Student: The target is a bacterial 3-methylmercaptopropionyl-CoA ligase, possibly just one domain: MIISGGENVYSAEVELALLKHPDIAMAAVVGAPDEKWGERVTALIVPKQGAALTEGEIQSHCRELLAGYKVPKTVLFEAALPLTPSGKVQKGPLRERLRHQ

The starting antibody Fv is: VH: EVQLQESGPSLVKPSQTLSLTCSVTGDSITDWDWSWIRKFPGNKLEYMGYIDDDGTTSYHPSLKSRISITRDTSKNQHYLQLSSVTTEDTATYYCANGPLWYWGEGTLVTVSA VL: DIVLTQSPATLSVTPGDSVSLSCRASQSSGVYFHWYQQKSHESPRLLIKYISERASGIPSRFSGSGSGTDFTLSINSVETEDFGMYFCQQQKKGLYTFGGGTKLEIK

Predicted structure:
């Protein structure tokens, strides 16, 4: 659970909404430290091969499916995400990367 | 930075249970997945299994009848138990984070009568 | 079941030589293929992740390449601190699998 601006945001709900986009191969949502929000809802996206996605497109997609406070405020694009052997995204590496900003 | 340290006995008798502790500093163990790996004499590495950030475990099929990985979030530690050991379980045991980016120093465990 | 076959088992070189270490996987895992170094009395160290991306702090003389089932670790101008064991690792079918290793040793 991410607490952003005093609101509860469940990463799984946002991730499911992201994965409805036909050009997203993988998605992970984490809270990144933020002075204004406490935590900033952050999406890390692996596009499908050949897809060209922008932060604005991802955010617009999420606004159609989610309440506004759940829409990722930051979208980052990745070539791959760290997975467990069973295919679950490992969020530890992602949280560690985002602390270094 | 995540740091890991193995601890436990260096000598275990056959048929007993090998028990090791991995102490984690620099982050909460609930923020990461955690893995155990061992290296046999002759430099063969074997991935043993993991516990994920929600406490779900997965084990190498050859070990699944003998292995248990658990955690204690209040102590920021995770544990390996390997039952019914034989001399073939003699190895250096490492704990690591989920993607195997950060490794402990390793601890040699000898199984001998 | 995944098998990673590393060759050669031992590679004897003089410092300054450039070398290539081979790893062949029995099945492809896409980009989930990595290289580790282990020097005597040390823990394994991640060198290359996702086929070709150097891990933090790894010198540029190390590079990874390959695709599908055939992968190469290259070391341009071997230095004395490079001697040790090198392992490839792949993730597929619920497991992390390591190769048998290549020992890089001084000639």
């Amino acid at each position: 659970m991410i607490i952003s601006g005093g609101e509860n945001v469940y990463s799984a709900e946002v991730e499911l909404a992201l994965l409805k986009h036909p050009d997203i191969a993988m998605a992970a949502v984490v809270g990144a430290p933020d002075e204004k929000w406490g935590e900033r809802v952050t999406a890390l996206i692996v596009p499908k091969q050949g897809a060209a996605l922008t932060e604005g497109e991802i955010q617009s997609h999420c606004r159609e499916l989610l309440a506004g406070y759940k829409v990722p405020k930051t979208v980052l694009f990745e070539a791959a995400l760290p997975l467990t052997p069973s295919g679950k995204v490992q969020k530890g590496p992602l949280r560690e990367r985002l602390r270094h900003q | 930075e995540v740091q890991l340290q193995e601890s436990g006995p260096s000598l275990v008798k056959p048929s007993q249970t090998l028990s090791l502790t991995c102490s984690v500093t620099g982050d909460s163990i609930t923020d990461w997945d955690w893995s155990w790996i061992r290296k046999f004499p002759g430099n063969k590495l074997e991935y043993m299994g993991y516990i994920d950030d929600d406490g779900t475990t997965s084990y190498h099929p050859s070990l699944k009848s003998r292995i248990s990985i658990t955690r204690d979030t209040s102590k920021n530690q995770h544990y390996l138990q390997l039952s019914s050991v034989t001399t073939e379980d003699t190895a250096t045991y490492y704990c690591a984070n989920g993607p195997l980016w950060y490794w402990g120093e390793g601890t040699l465990v000898t199984v001998s009568a | 079941d995944i098998v990673l076959t590393q060759s050669p088992a031992t590679l004897s070189v003089t410092p300054g030589d450039s070398v290539s270490l081979s790893c062949r996987a029995s099945q492809s895992s896409g980009v989930y293929f990595h290289w580790y170094q282990q020097k005597s009395h040390e823990s394994p160290r991640l060198l290359i992740k996702y086929i070709s991306e150097r891990a933090s702090g790894i010198p540029s003389r190390f590079s990874g390449s390959g695709s599908g089932t055939d992968f190469t670790l290259s070391i341009n101008s071997v230095e004395t601190e490079d001697f040790g064991m090198y392992f490839c690792q792949q993730q597929k079918k619920g497991l992390y699998t390591f190769g048998g290793g290549t020992k890089l040793e001084i000639k």

Where is the site?

Tutor: It covers target loop residues between A79 and Q90, then a helix through R99. Binder residues carry H: or L: for their chain, target residues have no prefix, and numbering is sequential along each chain. All structures and binding effects here are computed, not measured.

Student: Is the first trial, H:P99->T with L:V31->L, favourable for binding?

Tutor: No, it is predicted to be unfavourable. In CDR-H3, threonine trades P93 for P82, while the CDR-L1 leucine reaches A79. Elsewhere, H:D33 leaves Q90 and H:Y47 leaves P85, which may outweigh the gains.

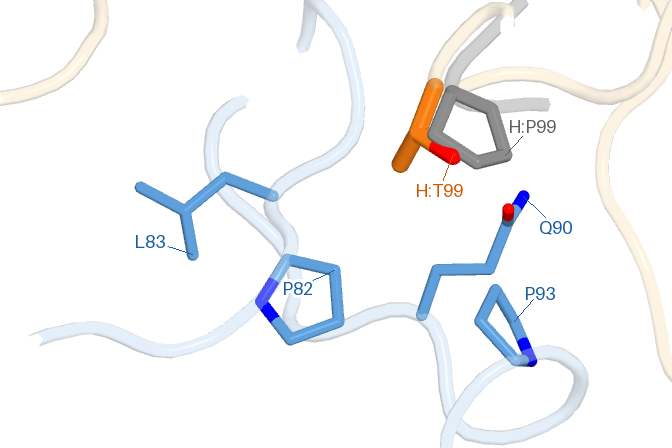
H:P99->T near P82, Q90 and P93, with the old side chain gray, the new orange and target residues blue. Dashes in these pictures mark polar contacts in a single prediction; only those that persist from model to model count as bonds in the text.

Student: Which way would H:G98->Y with L:Q91->D move binding?

Tutor: Sharply downward, in the prediction, with no reliable placement of the antibody. Tyrosine may crowd the CDR-H3 space beside Q90, and aspartate may not reproduce the hydrogen bonds from L:Q91 to the L83 and T84 backbone.

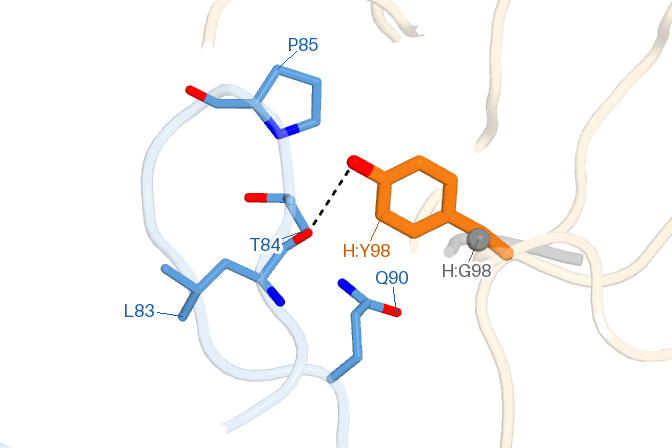
H:G98->Y near T84, P85 and Q90.

Student: Does a variant with H:D31->T, H:Y50->V, H:D52->P and L:Y32->P bind more tightly?

Tutor: No, it is expected to bind far less tightly, and its position is uncertain. The original residues bond to G92 and R95, S86, K88, and L81, respectively. The prolines cannot supply those side-chain bonds and may distort their loops.

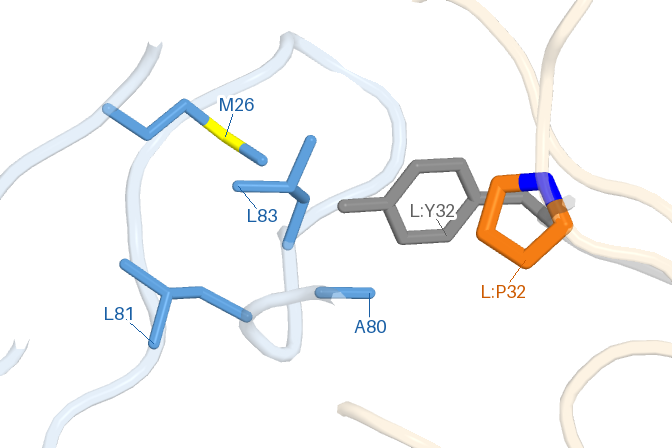
L:Y32->P, overlaid on the earlier pose, near A80, L81 and L83.

Student: Is H:W32->F with L:Y96->F a favourable change?

Tutor: No, it is modelled as strongly unfavourable. The CDR-H1 tryptophan lies against G92, P93 and E96, and phenylalanine loses that hold. In CDR-L3, the ring still meets P85, but without its hydroxyl the bonds to Q90 and the L83 backbone disappear.

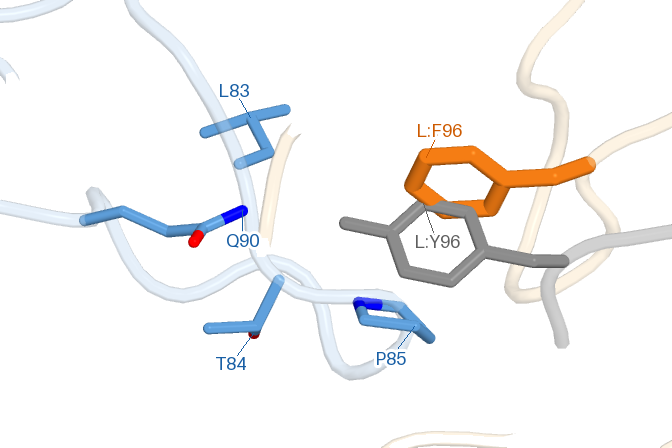
L:Y96->F near L83, P85 and Q90.

Student: Where would H:W101->D with L:L95->M take binding?

Tutor: Far downward, by prediction. Aspartate only grazes P93, whose nonpolar ring the tryptophan covers, and methionine loses a faint touch on P85. Nearby, H:Y102 loses its bond to E96 and H:D27 approaches that like charge, possibly adding repulsion.

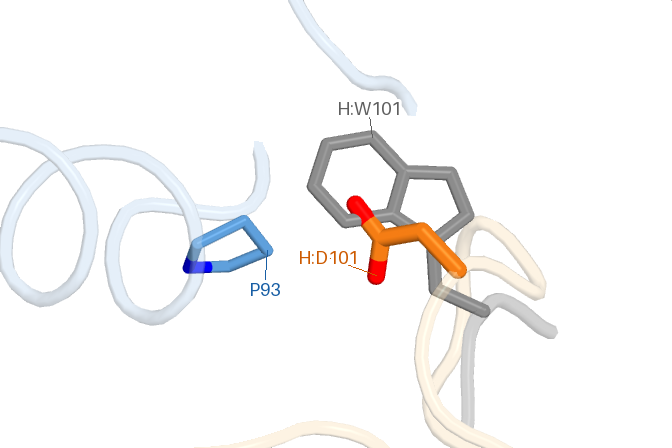
H:W101->D beside P93.

Student: Do H:D33->N and L:G94->R tighten binding?

Tutor: No, computed binding is far weaker, with no dependable arrangement. Originally H:D33 rests against Q90 and L:G94 bonds backbone to backbone with P85. Arginine may not fit where glycine does.

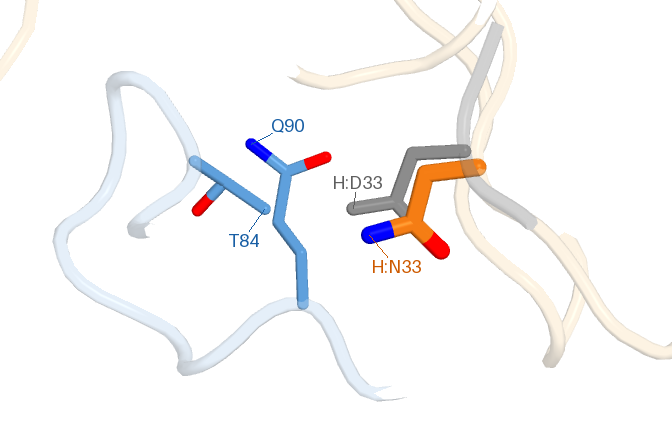
H:D33->N near T84 and Q90.

Student: Are L:V31->L and L:K92->G favourable?

Tutor: Yes, the prediction is favourable, and both enter the working design. Valine only skims A80, whereas the longer leucine meets A79 and A80, a plausible match for their small nonpolar side chains. Glycine replaces an unengaged lysine and brushes P85. L:Y96 gains T84, although L:Q91 releases L83.

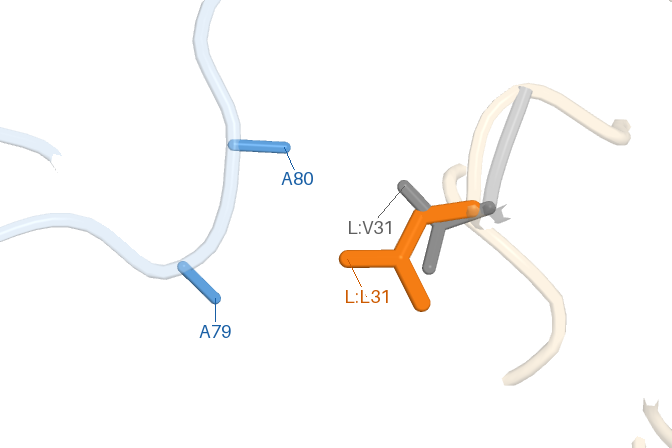
L:V31->L beside A79 and A80.

Student: In what direction would H:W32->G with L:G94->D move binding?

Tutor: Steeply downward from the working design, as modelled. Glycine has no side chain to cover G92, P93 and E96, and aspartate loses the backbone bond to P85. Either loss could be responsible.

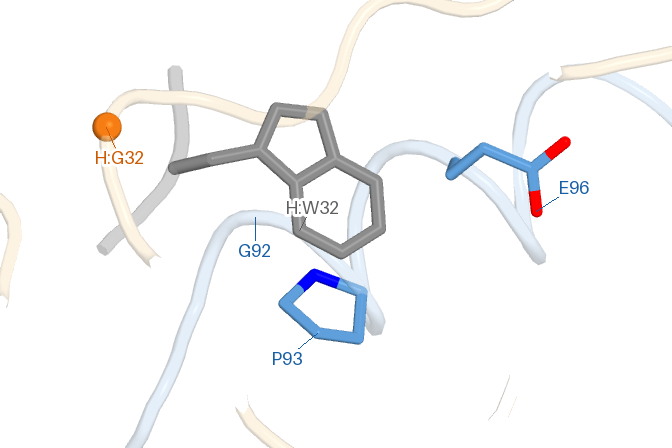
H:W32->G near G92, P93 and E96.

Student: Does the variant with H:Y50->K and L:G92->Y bind more tightly?

Tutor: No, far less tightly in the prediction, and no trustworthy complex emerges. Lysine removes a CDR-H2 tyrosine that lies against T84 and P85 and bonds to S86. The new light-chain ring may crowd P85.

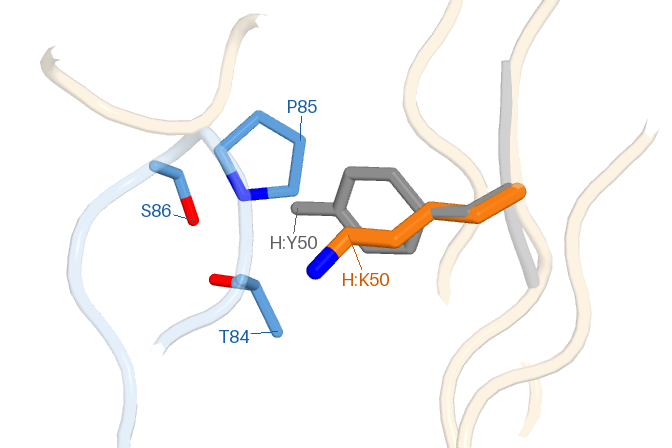
H:Y50->K, overlaid on the earlier pose, near T84, P85 and S86.

Student: Would H:S58->G with H:P99->T be favourable?

Tutor: Yes, it is predicted to be favourable, and both swaps are kept. Threonine again trades P93 for P82, but now it and H:G98 make backbone hydrogen bonds with Q90. Removing proline may free the loop to do so. H:58 has no lasting contact either way, yet H:P99->T also appears in a losing pair, so context seems to matter.

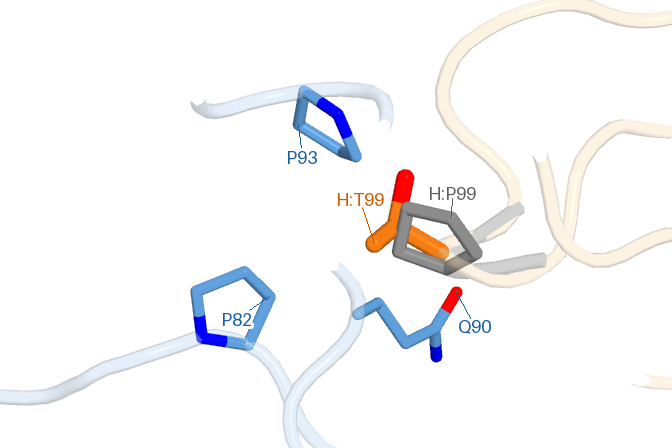
H:P99->T near P82, Q90 and P93.

Student: Which way do H:Y50->D and L:Y50->P shift binding?

Tutor: Predicted binding stays about level, so the working design stands. Aspartate keeps P85 but drops the S86 bond, and the CDR-L2 proline gives up A80. H:T99 gains P93, but the contacts do not really explain this tolerance.

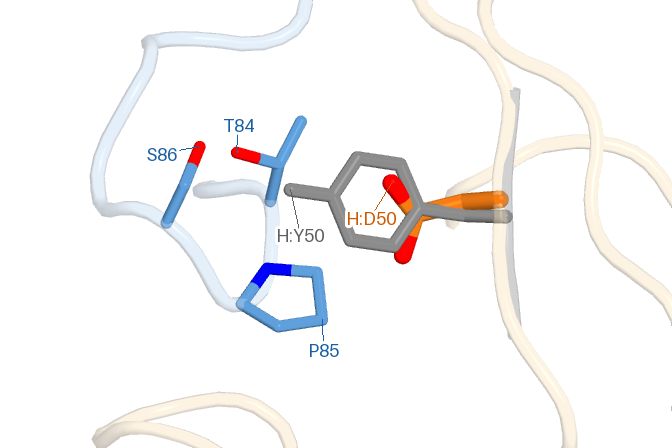
H:Y50->D near T84, P85 and S86.

Student: Is binding tighter with H:W32->L, H:D33->Q, H:T99->I and H:W101->E?

Tutor: No, it is computed to be much weaker, with the placement unresolved. Both tryptophans against P93 go, and both other swaps alter neighbours of Q90. Lost aromatic cover is one plausible cause.

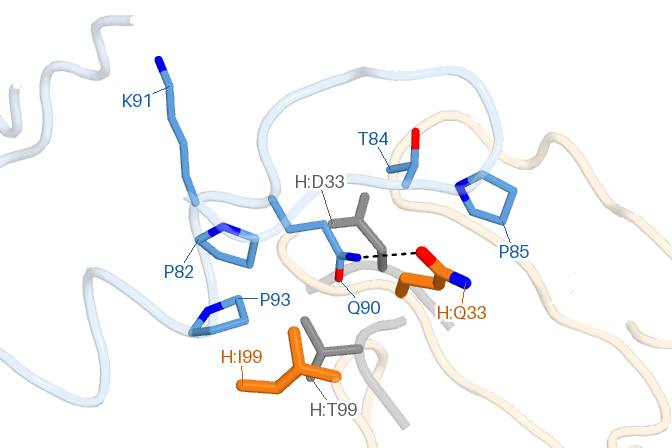
H:T99->I and H:D33->Q near P82, Q90 and P93.

Student: Is it favourable to combine H:D52->E, H:W101->Y, L:A55->V and L:Q91->S?

Tutor: Yes, the prediction favours it, and all are carried forward. The longer glutamate exchanges a K88 salt bridge for hydrogen bonds to T84 and S86, whose hydroxyls suit a carboxylate. H:D33 gains T84 and L:L95 gains P85. Together these may offset tyrosine leaving P93 and serine losing the T84 backbone bond. L:55 makes no stable contact before or after.

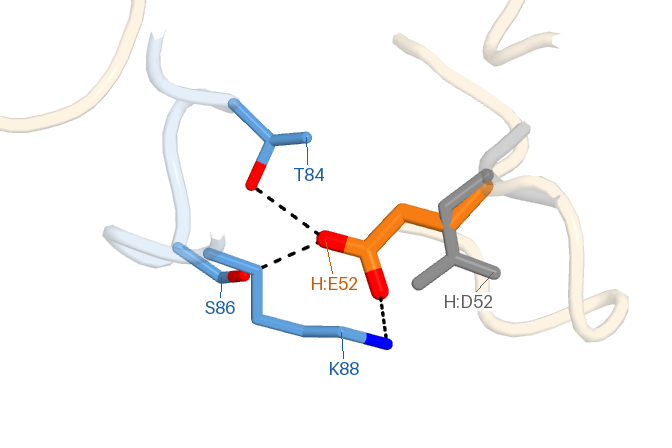
H:D52->E near T84, S86 and K88.

Student: Where would H:W32->N with H:E52->D send binding?

Tutor: Far downward, according to the prediction. Small, polar asparagine loses the helix contacts. Aspartate recovers K88 but surrenders T84 and S86, and the salt bridge from H:D27 to R99 also breaks.

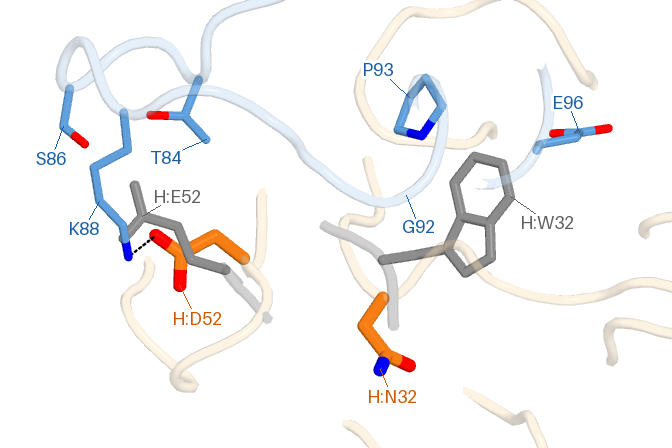
H:E52->D and H:W32->N near T84, S86, K88 and P93.

Student: Do H:D31->V, H:W32->F, H:D53->S and L:S91->E give tighter binding?

Tutor: No, much looser binding is expected. Valine loses the backbone bond with R95, serine loses a faint K88 contact, and glutamate puts a charge near nonpolar L83. Phenylalanine keeps the helix contacts this time, so the cause may lie elsewhere.

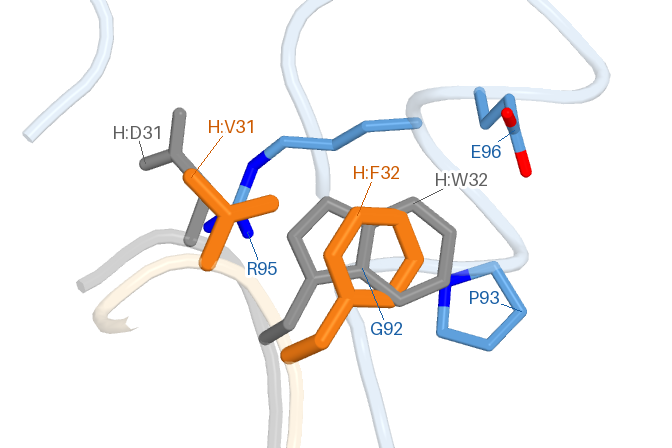
H:W32->F and H:D31->V near G92, P93, R95 and E96.

Student: Is L:Y50->V with L:Y96->E favourable?

Tutor: No, it is modelled as highly unfavourable, without a credible bound position. L:Y50 lies against A80, while L:Y96 covers T84 and P85 and bonds to L83 and Q90. Glutamate probably cannot replace both ring and hydroxyl.

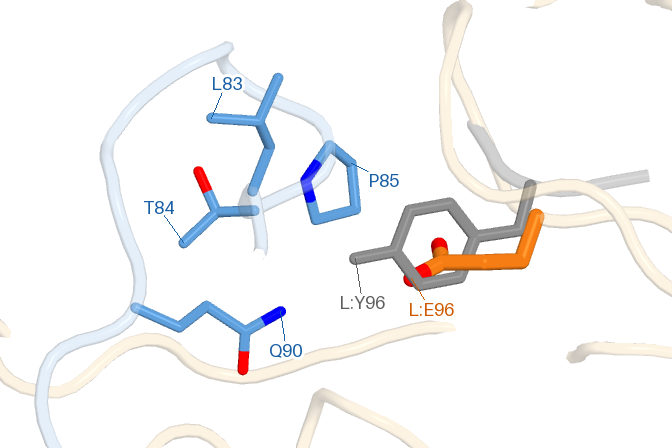
L:Y96->E near L83, T84, P85 and Q90.

Student: In what direction would H:D53->T with H:D54->N move binding?

Tutor: Sharply downward, as computed. Threonine loses a marginal K88 contact, and asparagine loses the salt bridge to it. Asparagine is about the size of aspartate, which suggests that this end of CDR-H2 needs negative charge.

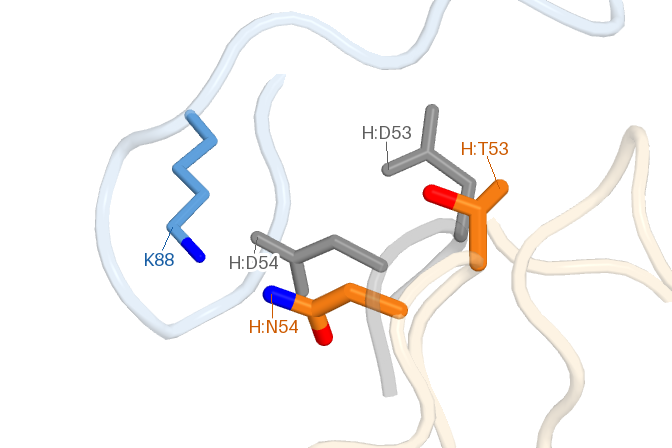
H:D54->N and H:D53->T beside K88.

Student: Which design is best overall?

Tutor: The one carrying H:D52->E, H:S58->G, H:P99->T, H:W101->Y, L:V31->L, L:A55->V, L:Q91->S and L:K92->G. It is predicted to bind far better than the start, with a confidently modelled interface: VH: EVQLQESGPSLVKPSQTLSLTCSVTGDSITDWDWSWIRKFPGNKLEYMGYIEDDGTTGYHPSLKSRISITRDTSKNQHYLQLSSVTTEDTATYYCANGTLYYWGEGTLVTVSA VL: DIVLTQSPATLSVTPGDSVSLSCRASQSSGLYFHWYQQKSHESPRLLIKYISERVSGIPSRFSGSGSGTDFTLSINSVETEDFGMYFCQQSGKGLYTFGGGTKLEIK

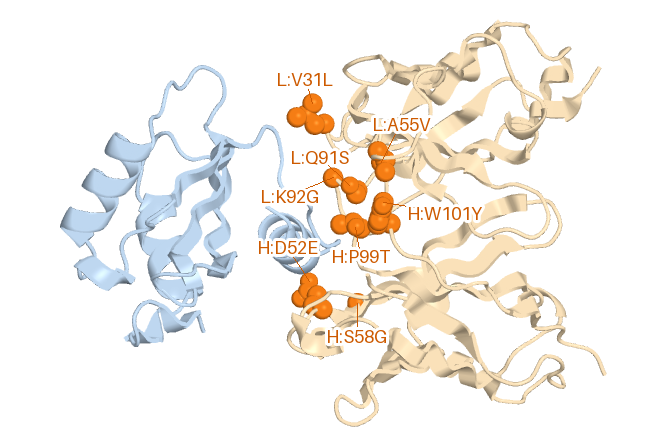
The final complex, with the target pale blue, the binder pale orange and changed side chains as orange spheres.

Student: What does this target want from a binder?

Tutor: No swap appears alone, so individual preferences are inferences. Along the helix, the predictions favour tryptophan at H:32 over G92, P93 and E96, supported by H:Y102 at E96 and H:D27 at R99. Along the loop, they favour tyrosine at L:96 for its ring and hydroxyl, glutamate at H:52 for T84 and S86, an acid at H:54 for K88, and leucine at L:31 against A79. H:G98 and H:T99 supply backbone bonds to Q90.

The predictions count against shrinking H:W32, removing the hydroxyl of L:Y96, neutralising the acids near K88, or replacing H:G98 and L:G94 with larger residues.